# Mutating a nanobody against an archaeal ArsR-type protein

The target is an archaeal protein containing an ArsR-type helix-turn-helix domain, a fold known for DNA recognition.

Target sequence: MSNKRSKTTTDSGEETKVYHQRYLNAMNNPLRRKILRVLNNGKTSFEDLTIKTGLDKFALEWHLSILENGFCVEKESHNGKLFYRLTQEGKVVNFIK

The site is mostly helical, spanning Arg22 to Lys34 and Lys57 to Asn69, with a few loop and strand residues. It mixes polar side chains with the aromatic Phe58 and Trp62.

Starting nanobody, numbered sequentially rather than by an antibody scheme: QVQLVESGGGLVQAGGSLRLSCAASGRTSSIYAVGWFRQAPGKEREFVAAITLSDGFTYYADSVKGRFTISRDNAKNTVYLQMNSLKPEDTAVYYCAAELRDPSDNPRAAFDYWGQGTQVTVSS

Backbone model:
């Protein structure tokens, strides 16, 4: 007697937990929330993000990479220029101080 | 409190390799990510690589991609930087730094806690 579905359910449940944890960790930083609030006003280039957030290039690159890994932002190419935009997941920042 | 101690620096010929270690102590469960930075004489400190401890997400500066590899051993509370194909321009003091899971209400740069540094010298 075998139940092959239990392995799939266990793997899927563990992957969902990892996915959710990445999202929570990305949101749990005031500098990353600052970035999200700027993006809530519209997609924004990397250069404009440095101006609007006051973050230096490294801090911005690191935080954006974490936000991408946590599904809060996405890169978007428009006419060959790179922009960042807020995802639905990232919009939760509007309800967090 | 979190404390970080770097080790593994030294003198090496161009093209050689070194492995740096960043040993964390104290409230190590509060650490979200560890990064490596370097500072050459007369230059600003620059980012090298970083890793998140729970899921192993990595990020590298363009200048070191393909040559350096960051890794972690959570059982030992240690993060490593494997540096291959070293060049004279890699000469610097290397620092590790930590970002906490729940940083204070007074935000700072990307990383809050820093080690004292280890010297890497690459001769031509």
């Amino acid at each position: 007697m075998s139940n092959k579905r239990s392995k799939t359910t266990t793997d899927s449940g563990e992957e969902t937990k990892v996915y959710h944890q990445r999202y929570l960790n990305a949101m749990n930083n005031p500098l990353r929330r600052k970035i999200l609030r700027v993006l809530n006003n519209g997609k924004t280039s990397f250069e404009d993000l440095t101006i609007k957030t006051g973050l230096d290039k490294f801090a911005l690159e690191w935080h954006l990479s974490i936000l991408e890994n946590g599904f809060c932002v996405e890169k978007e190419s428009h006419n060959g220029k790179l922009f960042y935009r807020l995802t639905q997941e990232g919009k939760v920042v509007n309800f967090i101080k | 409190q979190v404390q970080l101690v770097e080790s593994g620096g030294g003198l090496v010929q161009a093209g050689g390799s070194l492995r740096l270690s960043c040993a964390a102590s104290g409230r190590t469960s509060s650490i979200y990510a560890v990064g490596w930075f370097r500072q050459a004489p007369g230059k600003e400190r620059e980012f090298v690589a970083a890793i998140t401890l729970s899921d192993g997400f990595t990020y590298y500066a363009d200048s070191v991609k393909g040559r350096f590899t960051i890794s972690r051993d959570n059982a030992k509370n240690t993060v490593y930087l494997q540096m291959n194909s070293l060049k004279p321009e890699d000469t610097a003091v290397y620092y590790c730094a930590a970002e906490l899971r729940d940083p204070s209400d007074n935000p700072r740069a990307a990383f809050d806690y820093w080690g004292q540094g280890t010297q890497v010298t690459v001769s031509s």

All structures and binding changes here are computed, not measured in a laboratory. Each step makes one mutation in the incumbent, the best nanobody so far, and is compared with it.

## Glutamate 99 to proline

What happens when this CDR3 acid becomes proline?

Prediction: The mutant is a far poorer predicted binder. Glu99 forms hydrogen bonds with target Asn29 and Trp62 and a salt bridge with Arg32. Proline's side chain can do neither, a likely reason why no reliable pose emerges.

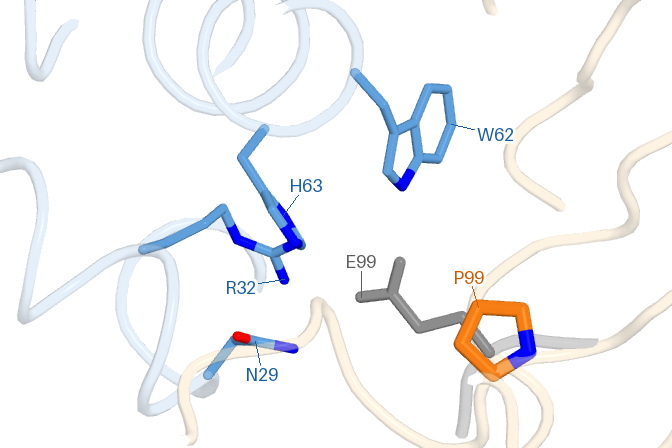
Glutamate 99 to proline, overlaid on the earlier pose, with the old side chain gray, the new orange, and target Asn29, Arg32, Trp62 and His63 blue. Throughout, dashed lines are the polar contacts of just the one model drawn; only those that persist from model to model count as bonds in the text.

## Phenylalanine 57 to glycine

What does removing this CDR2 ring do?

Prediction: It is predicted to destabilize the complex greatly. Phe57 rests against target Ser65, Ile66 and Asn69, whereas glycine makes no lasting contact, presumably leaving that stretch of helix uncovered.

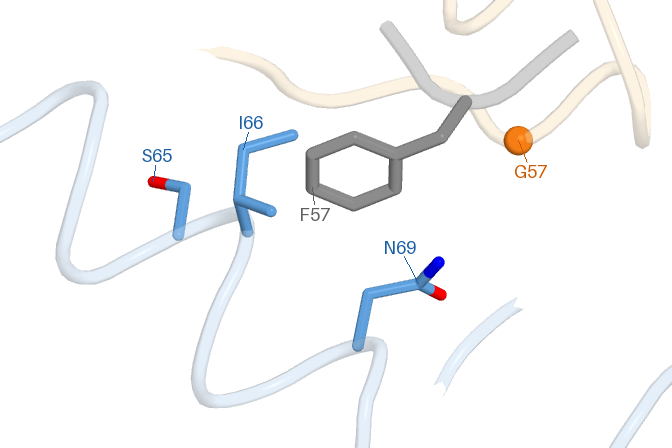
Phenylalanine 57 to glycine, beside target Ser65, Ile66 and Asn69.

## Phenylalanine 111 to glutamine

How does a polar amide fare at this CDR3 position?

Prediction: The mutation is predicted to be strongly deleterious. Phe111 nestles against target Phe58 and Trp62. Glutamine finds no stable partner and the nanobody docks differently, suggesting that the aromatic cluster helps set its orientation.

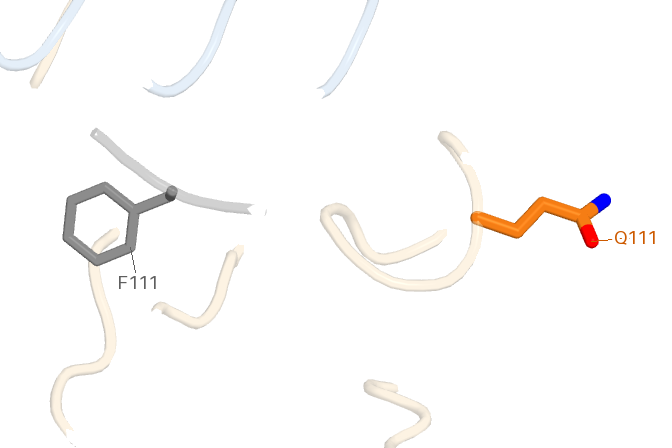
Phenylalanine 111 to glutamine, with the old binder overlaid on the new pose and no target residue in drawing range.

## Aspartate 55 to threonine

What follows from neutralizing this CDR2 residue?

Prediction: The nanobody is predicted to bind more weakly. Asp55 only grazes target Arg22 and Asn69, and threonine has no persistent contact. A lost attraction to the positive arginine may contribute.

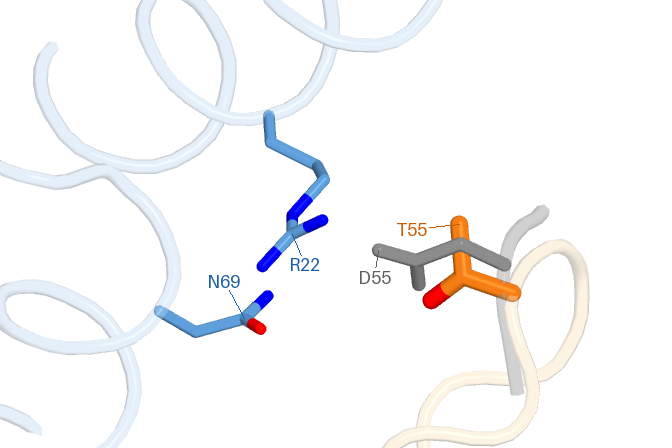
Aspartate 55 to threonine, near target Arg22 and Asn69.

## Phenylalanine 57 to leucine

How does an aliphatic side chain compare with the CDR2 ring?

Prediction: It is far inferior by the score. Leucine meets target Arg22 instead of Ser65, Ile66 and Asn69, while binder Phe47 and Ala110 lose target Phe58. Hydrophobicity alone seems insufficient without a broad, flat ring.

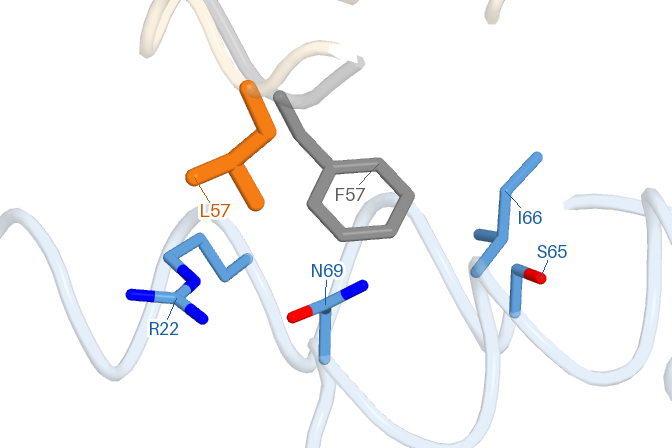
Phenylalanine 57 to leucine, with target Arg22, Ser65, Ile66 and Asn69.

## Threonine 52 to aspartate

What does a negative charge do at this CDR2 position?

Prediction: Much weaker binding is predicted, with no dependable pose. Thr52 lies against target Trp62, where a carboxylate would probably shed water without finding a compensating charge.

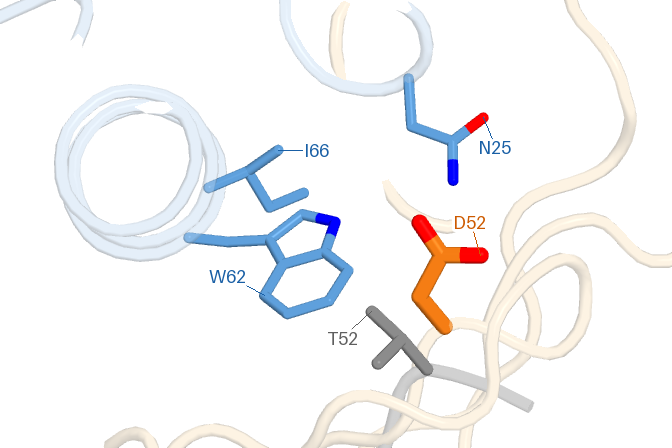
Threonine 52 to aspartate, near target Asn25, Trp62 and Ile66.

## Tyrosine 32 to phenylalanine

What is the effect of removing this CDR1 hydroxyl?

Prediction: The mutant is a better predicted binder and becomes the incumbent. The ring still contacts target Asn25 and Ile66, and binder Asp55 gains a hydrogen bond to Asn25. Dropping the hydroxyl may let this region settle more snugly.

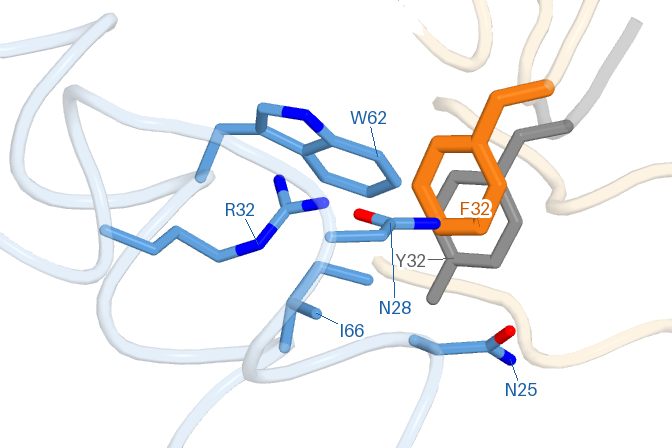
Tyrosine 32 to phenylalanine, among target Asn25, Asn28, Arg32, Trp62 and Ile66.

## Glycine 56 to aspartate

How does another acid in CDR2 fare?

Prediction: The mutation is predicted to be neutral and is not kept. Neither residue holds a contact with the target. Binder Ser54 gains a hydrogen bond to target Asn25, without evident benefit.

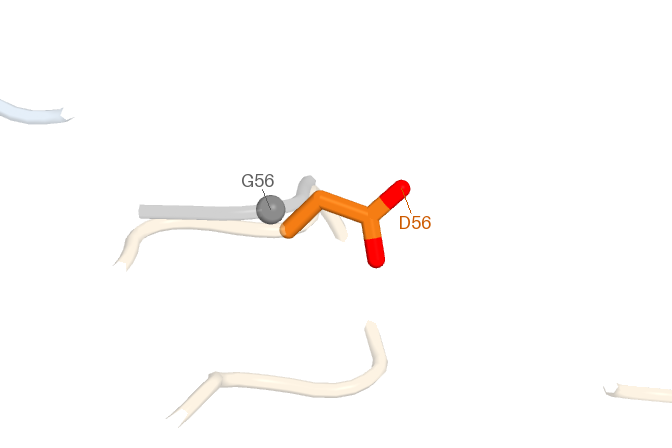
Glycine 56 to aspartate, with no target residue close enough to draw.

## Alanine 50 to glycine

What happens when this CDR2 methyl group goes?

Prediction: The change is predicted to stabilize the complex and joins Phe32 in the incumbent. Alanine presses on target Trp62, while glycine only brushes it. Binder Phe47 now reaches target Glu61 and Trp62, and binder Arg45 meets target Phe58, which loses binder Ala110 and Phe111. The extra room plausibly lets the framework move closer.

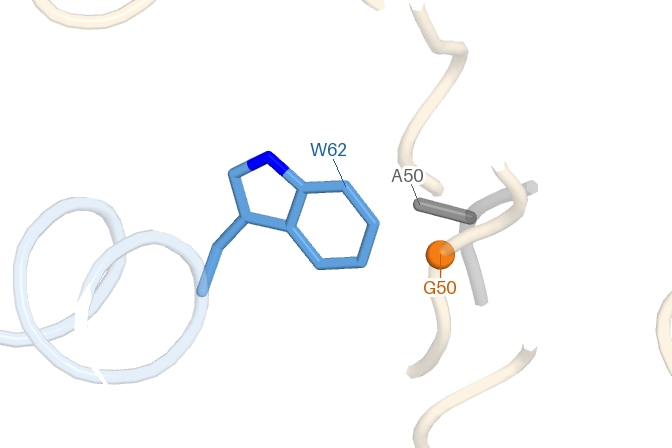
Alanine 50 to glycine, beside target Trp62.

## Glycine 50 to arginine

What does a long, charged side chain do in the same place?

Prediction: It is inferior by the score. Unlike glycine, arginine leans on target Trp62, Ser65 and Ile66, hydrogen bonding to Ser65 and the Trp62 backbone. However, binder Thr52 and Phe57 lose Trp62, and binder Asp55 loses its bond to target Asn25. The bulk appears to displace useful neighbors.

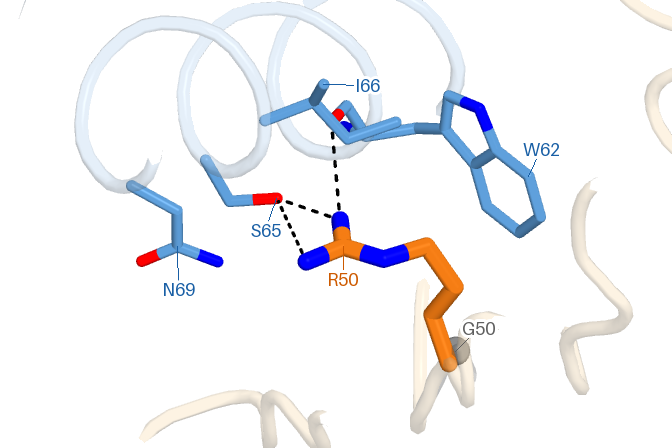
Glycine 50 to arginine, with target Trp62, Ser65, Ile66 and Asn69.

## Alanine 33 to proline

How does a rigid residue fare here in CDR1?

Prediction: The effect is predicted to be strongly deleterious. Proline keeps alanine's contact with target Trp62 and adds Ile66, but binder Phe47, Thr52 and Asp55 lose target Phe58, Trp62 and Asn25, respectively. Its ring may distort the backbone or crowd the interface.

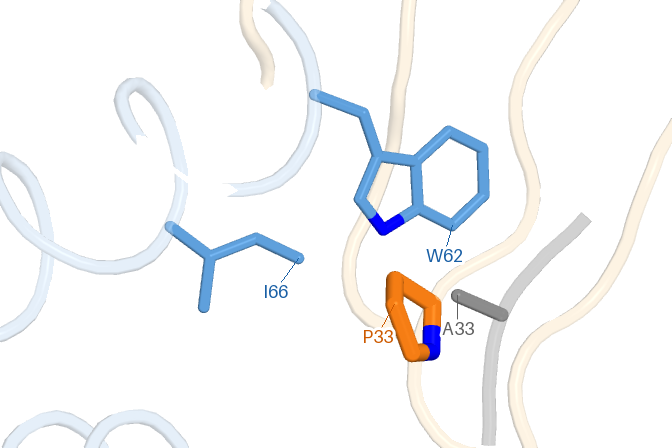
Alanine 33 to proline, against target Trp62 and Ile66.

## Aspartate 55 to asparagine

What if this CDR2 residue keeps its shape but loses its charge?

Prediction: The mutant is a poorer predicted binder. Both side chains hydrogen bond to target Asn25, so the contacts do not explain it. Since threonine also loses ground, the negative charge near target Arg22 may matter.

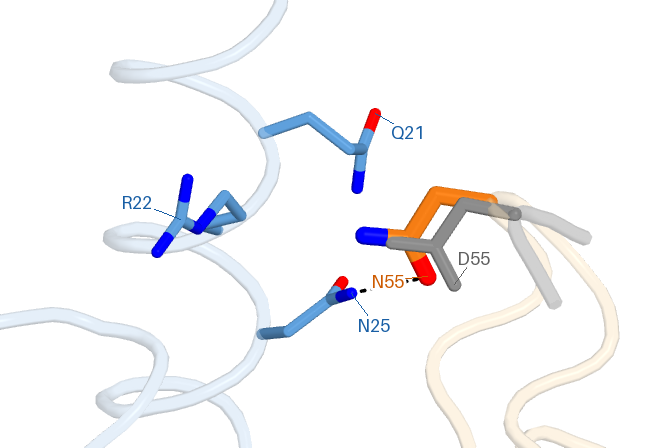
Aspartate 55 to asparagine, near target Gln21, Arg22 and Asn25.

## Proline 103 to isoleucine

What does a branched side chain do at this CDR3 position?

Prediction: Predicted binding is essentially unchanged, so the incumbent stands. Proline contacts target Asn29 and Pro30, and isoleucine retains only Pro30. A modest nonpolar contact seems sufficient.

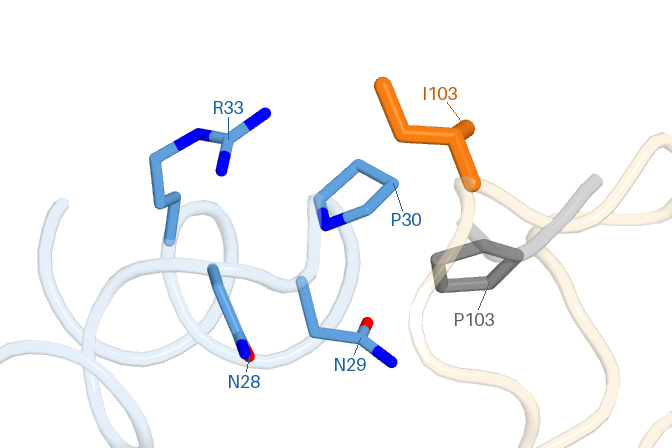
Proline 103 to isoleucine, with target Asn28, Asn29, Pro30 and Arg33.

## Glutamate 99 to phenylalanine

How does an aromatic ring compare with the CDR3 acid?

Prediction: This mutant is predicted to bind far more weakly and has no trustworthy pose. Like proline, phenylalanine cannot reproduce glutamate's bonds to target Asn29, Arg32 and Trp62, which points to a need for the carboxylate.

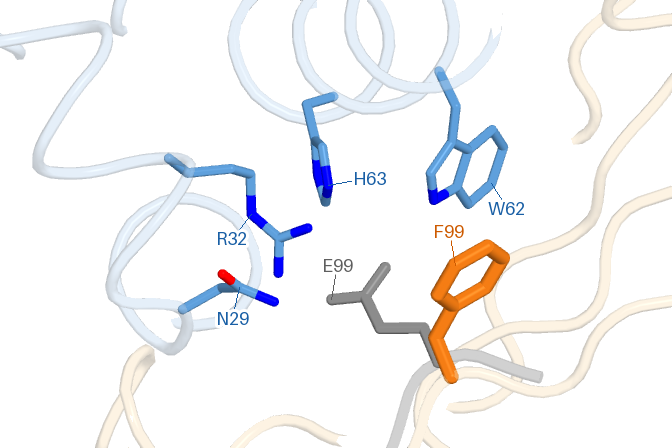
Glutamate 99 to phenylalanine, overlaid on the earlier pose, with target Asn29, Arg32, Trp62 and His63.

## Arginine 108 to threonine

What follows from shortening this basic CDR3 residue?

Prediction: The score is about level, and the incumbent stays. Arginine merely skims target Leu31, Gly54 and Leu55, so threonine's lack of steady contact apparently costs little.

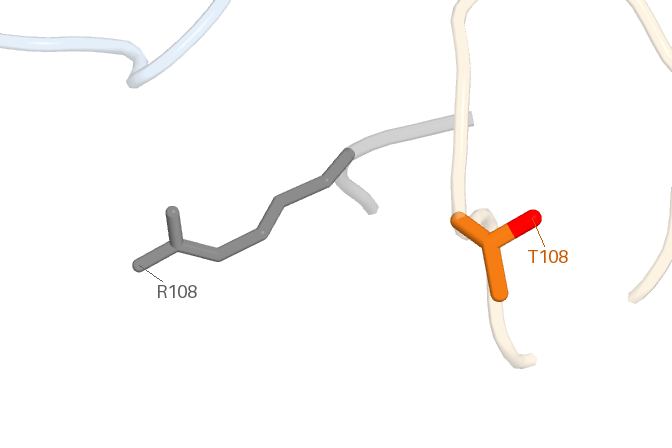
Arginine 108 to threonine, with the old binder overlaid on the new pose and no target residue in drawing range.

## Phenylalanine 57 to tyrosine

What does a hydroxyl on the CDR2 ring change?

Prediction: It is predicted to be neutral and is not adopted. Both rings cover target Trp62, Ser65, Ile66 and Asn69. Tyrosine adds hydrogen bonds to the Ser65 side chain and backbone, which may only replace bonds to water. Given the glycine and leucine results, the ring seems to be what counts.

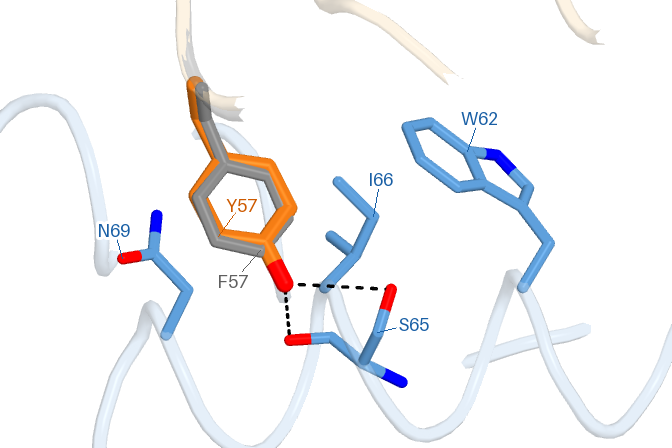
Phenylalanine 57 to tyrosine, against target Trp62, Ser65, Ile66 and Asn69.

## Alanine 109 to phenylalanine

How does added bulk fare at this CDR3 position?

Prediction: Predicted binding hardly moves, and alanine is retained. It sits at the fringe of target Leu31, and phenylalanine forms no consistent contact, so the ring probably points away from the interface.

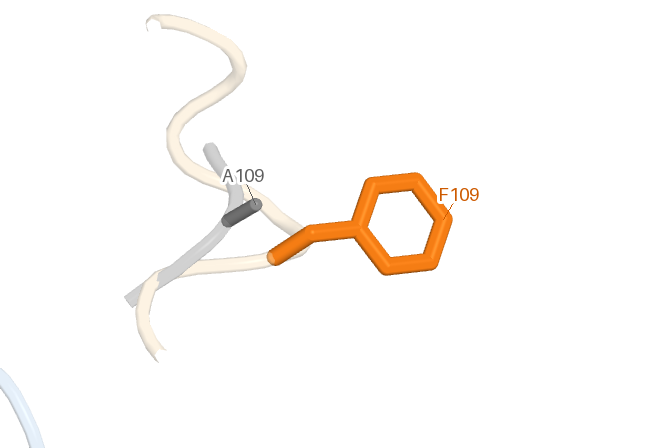
Alanine 109 to phenylalanine, with no target residue near enough to draw.

## The resulting design

The best design overall carries tyrosine 32 to phenylalanine and alanine 50 to glycine. It is a far better predicted binder than the start, with a confidently modelled interface.

Final sequence: QVQLVESGGGLVQAGGSLRLSCAASGRTSSIFAVGWFRQAPGKEREFVAGITLSDGFTYYADSVKGRFTISRDNAKNTVYLQMNSLKPEDTAVYYCAAELRDPSDNPRAAFDYWGQGTQVTVSS

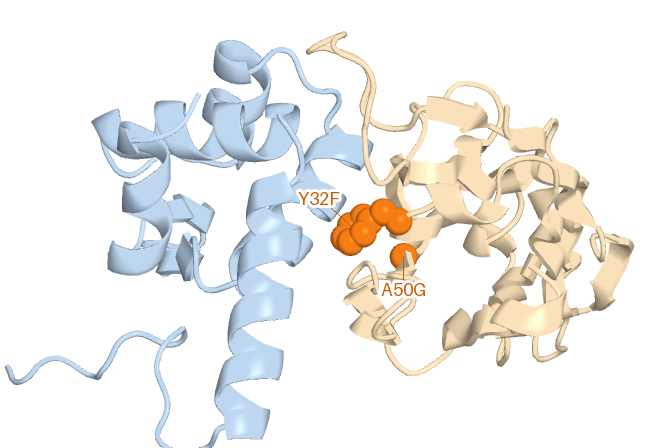
The final complex, with the target pale blue, the binder pale orange and the mutated side chains as orange spheres.

## What this target wants

The predictions favor a close fit around target Trp62. On the binder, that means aromatic rings at 57 and 111, small uncharged residues at 33 and 52, and glycine at 50. In the model, framework Phe37, Arg45, Phe47 and Trp114 also surround target Phe58, though none is tested by mutation.

They also favor binder Glu99 facing target Asn29, Arg32 and Trp62, with binder Phe32 and Asp55 beside target Asn25. Binder positions 56, 103, 108 and 109 each tolerate the one substitution tried, without predicted gain.

The changes to avoid, by these predictions, are removing the acids at 55 and 99, removing the rings at 57 and 111, and placing proline at 33, arginine at 50 or aspartate at 52. New contacts at a mutated residue are worth weighing against those its neighbors lose.